Student: The target is the DUF4298 domain-containing protein from Jeotgalibaca dankookensis.

Target sequence: MDALERVKRMQGKLTQAQKTLDNFENYLKKFESEQTNIHSLIDYYGQDEWHQDRQIFNDPVLGEDPVNDLLIDNHQLTIKMLEIATKIIKNNRE

Starting minibinder: MTVEEKIEILSGIAEELKRKEEEEEKKGGPNAEMAIRFLREAQEIVYRTIREIREEDRERRRR

This is the structural model for those sequences.
């Protein structure tokens, strides 16, 4: 591989990596802000108002499964993010 | 990062998770129990990573 081809390939990798990091940072901000809504759902789910509202309405938020499934998904995604982050730290080159 | 820097960062994360676990233990109740289980799972991931870093470093030094 000649030097020009090597430089072009590395520039392409740099550009793509920066784009991926910028996009991920935007989604991380959204993920962090969403925790407030999730905490509101935790405070509502299975409490007195949730039980009262189930007598009147049938929206999915009043089902046992949709809120519980969201909480499990949030936990699993958070754990996966930690797993990825710790692996990156471990594999960091000196 | 050096081995020492990696362990310092990861140990800091584990300490913060432990502090949050202790806060939940003071609250008690079923919501606190769930939070404690989550925090312990996160701590185990961090401690496992620290152990792996130390083991790999020891193997490199044995030569």
């Amino acid at each position: 591989m000649d030097a020009l081809e090597r430089v072009k390939r590395m520039q392409g990798k740099l550009t793509q990596a920066q784009k991926t990091l910028d996009n991920f940072e935007n989604y991380l901000k959204k993920f962090e802000s969403e925790q407030t809504n999730i905490h509101s759902l935790i405070d509502y789910y299975g409490q007195d108002e949730w039980h009262q509202d189930r007598q009147i309405f049938n929206d999915p938020v009043l089902g046992e499964d949709p809120v519980n499934d969201l909480l499990i998904d949030n936990h699993q995604l958070t754990i996966k993010m930690l797993e990825i982050a710790t692996k990156i730290i471990k594999n960091n080159r000196e | 990062m050096t081995v020492e820097e990696k362990i310092e960062i990861l140990s800091g994360i584990a300490e913060e998770l432990k502090r949050k676990e202790e806060e939940e233990e003071k609250k008690g109740g079923p919501n606190a129990e769930m939070a404690i289980r989550f925090l312990r799972e996160a701590q185990e991931i961090v401690y496992r990573t620290i152990r792996e870093i130390r083991e790999e470093d020891r193997e490199r030094r044995r030569r």

Tutor: All the structures and binding effects we discuss are predicted, not measured.

Student: What does I9L do in the binder?

Tutor: Predicted affinity is about the same. The starting binder has no reliable placement on the target, so there is no old contact to compare. L9, in the first helix, rests against target I89, but reshaping this hydrophobic side chain brings no clear gain. The starting sequence remains the working design.

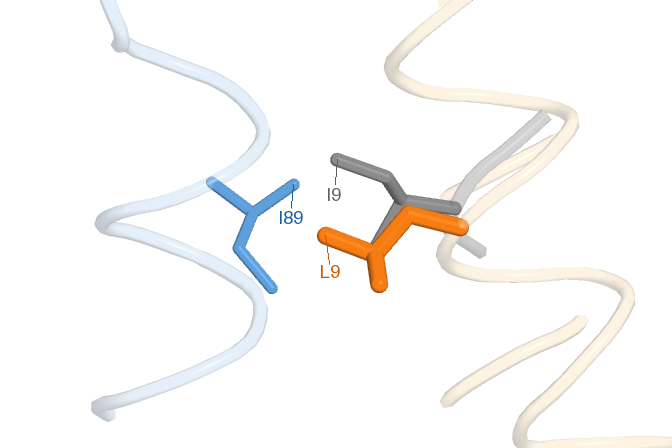
I9L beside target I89, with the old side chain gray, the new one orange and the target residue blue. Each close-up shows one of several predicted models, with close polar atoms joined by dashes; the description keeps to bonds found in a majority of the models.

Student: How about K6F in the same helix?

Tutor: It is predicted to weaken binding and is dropped. An aromatic ring replaces a flexible, positively charged side chain, but neither version docks convincingly, so contacts cannot explain the loss.

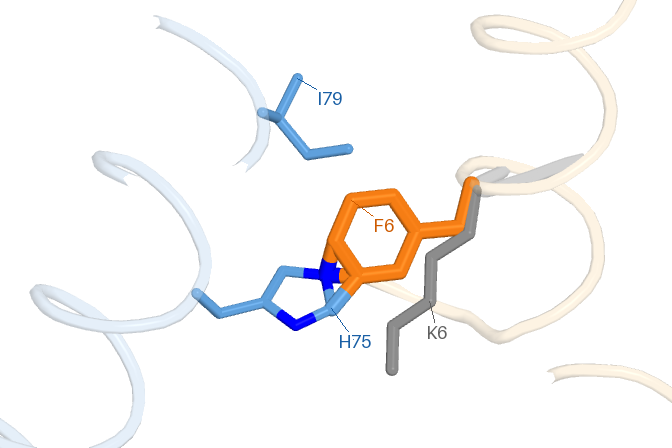
K6F near target H75 and I79, with the old binder overlaid on the new pose.

Student: What happens with L10W/E41L?

Tutor: The calculation disfavors the pair, so neither is kept. It adds a bulky ring to the first helix and trades a charge for a hydrophobic group in the second. The binder's placement stays uncertain despite the extra nonpolar surface.

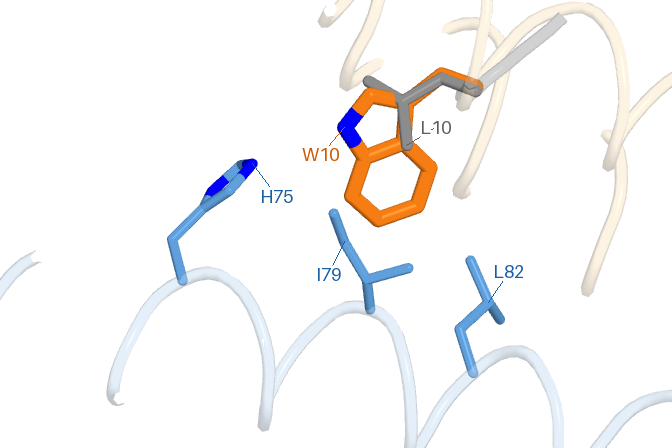
L10W near target H75, I79 and L82, with the old binder overlaid on the new pose.

Student: And E56Q?

Tutor: Predicted binding is essentially unchanged, and the working design stands. Turning this acid into a neutral amide, late in the second helix, leaves the binding mode unresolved.

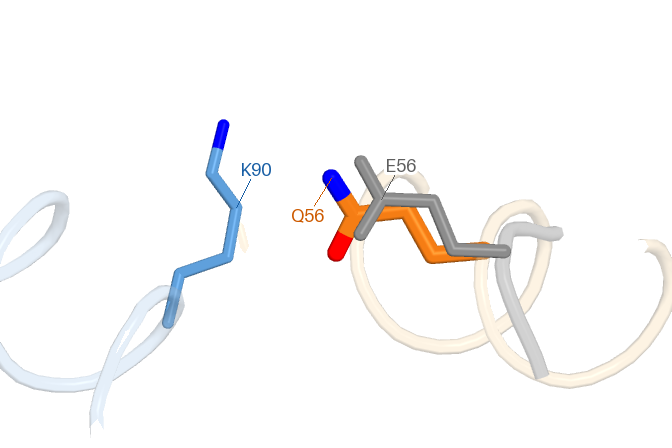
E56Q shown with target K90.

Student: What if they come as a pair, K6H/E56Q?

Tutor: Predicted affinity is lower, and both are set aside. Since E56Q alone makes little difference, replacing the binder's K6 with a shorter, mostly uncharged histidine is the likelier cause, though there is no dependable interface to show why.

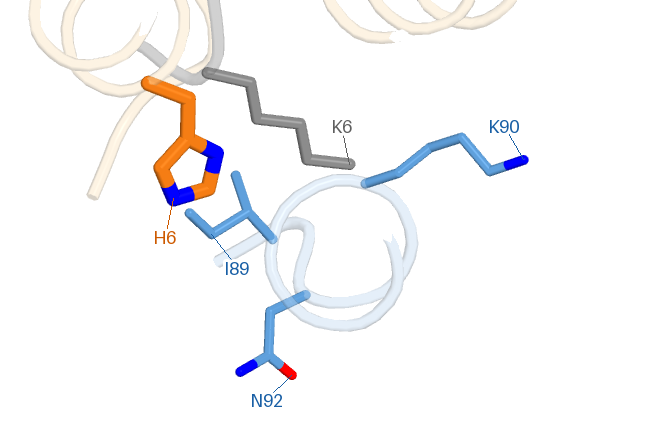
K6H shown with target I89, K90 and N92.

Student: What about E56D?

Tutor: The calculation has no real preference, so glutamate stays. Aspartate keeps the charge on a shorter side chain, and the binder still finds no definite site.

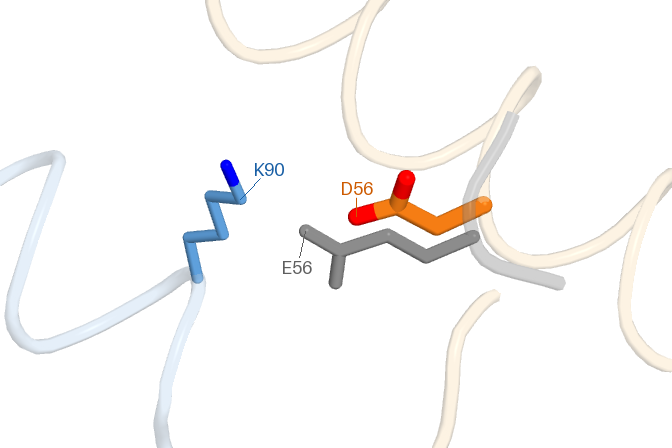
E56D alongside target K90.

Student: And the same exchange one helical turn earlier, E52D?

Tutor: It leaves predicted affinity about level and is not adopted. With either acid here, the complex is too uncertain to assign contacts.

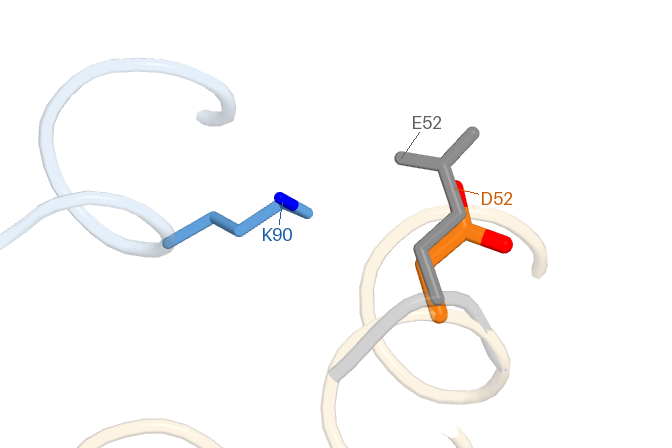
E52D alongside target K90.

Student: How does K18R/I36L fare?

Tutor: It is predicted neither to strengthen nor to weaken binding appreciably. The mutations preserve a positive charge in the first helix and a hydrophobic side chain in the second, and docking remains unsettled. We still have the starting sequence as the working design.

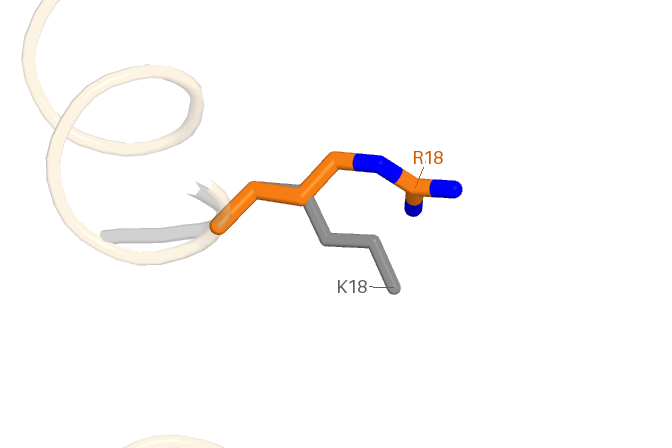
K18R, with no target residue near enough to draw.

Student: What does N31F do?

Tutor: It is predicted to strengthen binding greatly. Position 31 lies in the loop between the binder's helices. With asparagine there is no trustworthy placement, whereas phenylalanine nestles against target I42, Y45, V67 and L71. These form a hydrophobic patch, which plausibly suits a large nonpolar ring much better than a small polar amide and lets it anchor the binder. This becomes the working design.

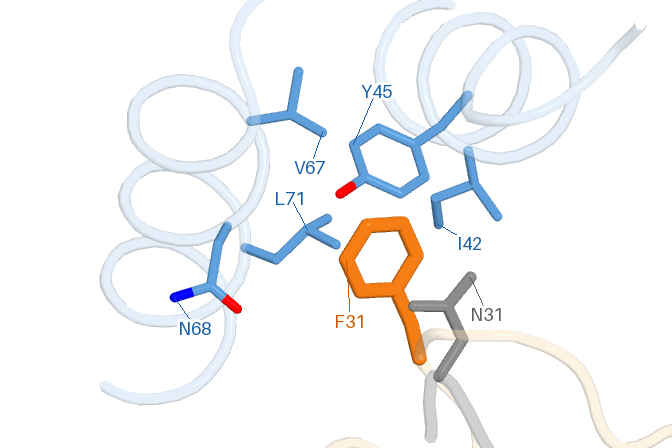
N31F among target I42, Y45, V67, N68 and L71, with the old binder overlaid on the new pose.

Student: On that background, what about I45G/E52T?

Tutor: Predicted affinity is far lower, and the pair is discarded. In the working design's second helix, I45 lies against target I79, L82 and E83, while E52 meets target K90. After the mutations, the defined binding mode disappears. Glycine removes a packing side chain and tends to loosen helices, and threonine removes a negative charge beside a lysine. Either or both could be responsible.

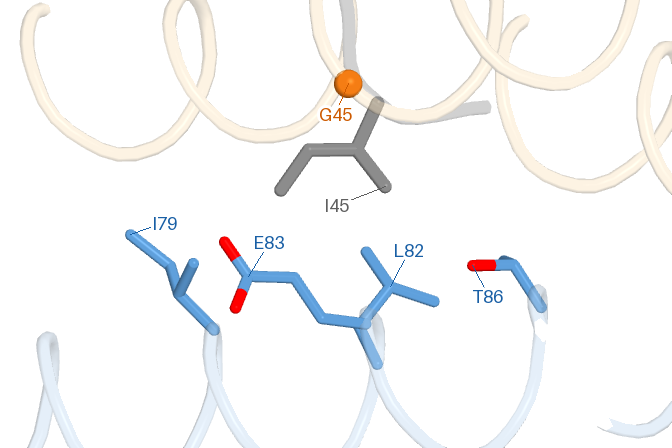
I45G with target I79, L82, E83 and T86.

Student: And I45Y by itself?

Tutor: The calculation disfavors it, so isoleucine stays. Tyrosine still touches target E83 and reaches T86, but gives up the hydrophobic I79 and L82. Elsewhere, binder K6 and L10 gain contacts with target K90 and T86, respectively, while binder E41 and T49 lose theirs with target I79 and T86. The large ring may fit poorly here and shift the helices.

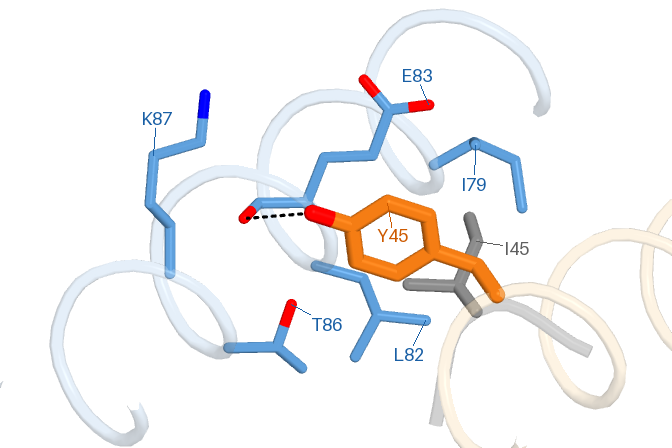
I45Y with target I79, L82, E83, T86 and K87.

Student: What comes of M1H/T49S?

Tutor: It is predicted to weaken binding sharply and is not carried forward. Beforehand, M1 at the binder's tip touches target I89 and N92, with a backbone hydrogen bond to N92, and T49 in the second helix sits against target T86 and K90. Afterward, the binder cannot be placed reliably. Losing methionine's flexible nonpolar chain or threonine's methyl group could cost packing, but this design does not separate the two.

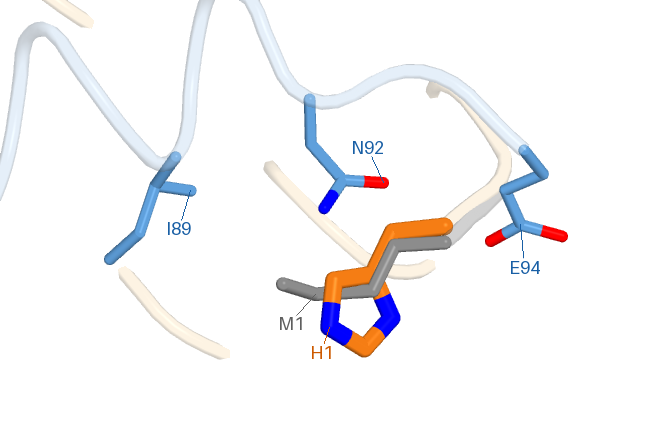
M1H near target I89, N92 and E94.

Student: How about A42Q?

Tutor: Predicted affinity is higher. Alanine, midway along the second helix, only grazes target I79 and L82, while glutamine packs against both. Binder K6 also picks up target K90. The longer side chain probably fills spare room, since glutamine's methylene groups can meet hydrophobic neighbors despite its polar tip. A42Q joins N31F in the working design.

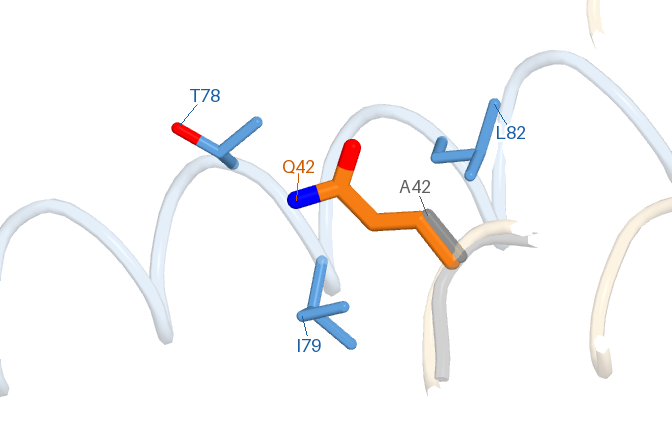
A42Q with target T78, I79 and L82.

Student: What is the effect of K6N/E52Q?

Tutor: It is strongly disfavored by the calculation, so the working design is unchanged. Binder K6 lies along target I89, K90 and N92 and hydrogen bonds to the backbones of the latter two, while binder E52 forms a salt bridge with target K90. The mutated design has no clear docking arrangement. Asparagine may lack lysine's reach, and glutamine cannot form a salt bridge, but their shares of the loss are unknown.

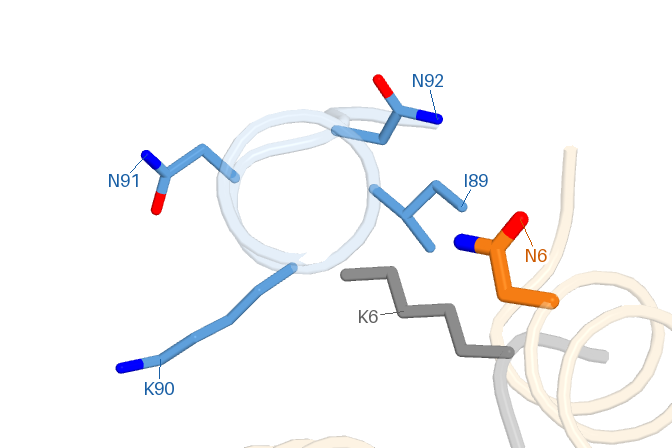
K6N near target I89, K90, N91 and N92.

Student: And K27R/E41S?

Tutor: This design is predicted to weaken binding, and neither mutation is retained. Position 27, in the first helix, makes no lasting target contact as lysine or arginine. Binder E41 leans on target I79, which serine hardly reaches, and binder T49 also loses its contact with target K90. That suggests the shortening at position 41 matters more, although it is not tested alone.

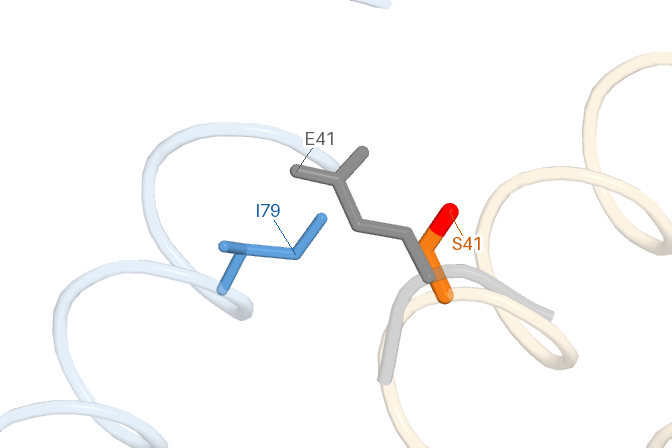
E41S beside target I79.

Student: What about A35R/I45V?

Tutor: The calculation favors it, and both mutations enter the working design. In the second helix, A35 only brushes target H75, whereas arginine extends to target I42, perhaps using its long aliphatic stem. The smaller V45 keeps target L82 and E83 but lets go of I79.

Other contacts shift too. Binder M1 gains a hydrogen bond between its backbone and that of target R93, and binder L10 and F31 gain target T86 and E64, respectively. Binder M34 loses target I72 and H75, and binder F38 loses target Q76. The binder seems to reseat itself, and neither mutation can take the credit alone.

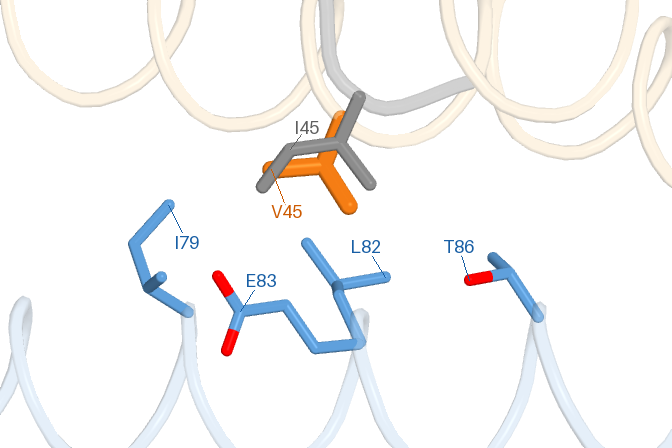
I45V with target I79, L82, E83 and T86.

Student: Which design is best overall?

Tutor: The one carrying N31F/A35R/A42Q/I45V, with a well-defined modelled interface and far higher predicted affinity than the start: MTVEEKIEILSGIAEELKRKEEEEEKKGGPFAEMRIRFLREQQEVVYRTIREIREEDRERRRR

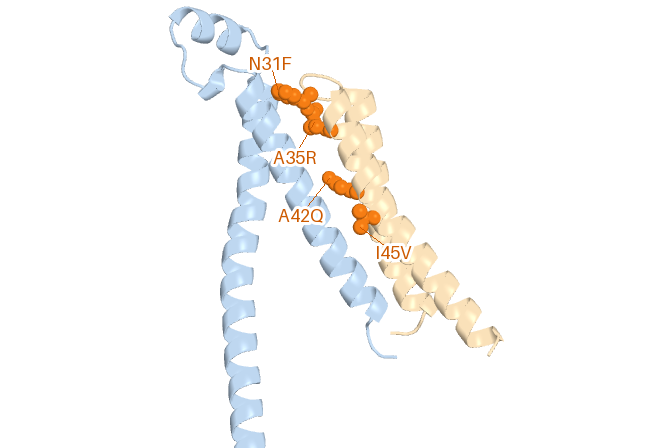
The whole final complex, with the target pale blue, the binder pale orange and side chains that differ from the start as orange spheres.

Student: So what does this target want from a binder?

Tutor: Above all, the predictions favor a hydrophobic ring at binder position 31, set into the target patch of I42, Y45, V67 and L71. Binder P30, M34 and R35 help cover that patch, and F38 continues the packing onto target I72 and H75.

In the middle of the interface, they favor side chains with reach at binder positions 41 and 42. In the final model, E41 and Q42 both hydrogen bond to target H75, and Q42 packs against target H75, T78 and L82. Binder position 45 appears to suit a modest branched hydrophobic residue, isoleucine or valine.

At the far end, they favor keeping the binder residues around target K90: E52 and E56 for salt bridges, I53 for packing, and T49, which also hydrogen bonds to target T86. Binder M1 and K6 add hydrogen bonds around target N92, while binder L10 covers target T86 and I89.

The predictions argue against tyrosine at binder position 45 and against replacing K6, since every design that does so fares worse. Glycine at 45, a neutral residue at 52, and the replacements tried at 1, 10, 41 and 49 also look unfavorable, though that evidence comes only from paired mutations.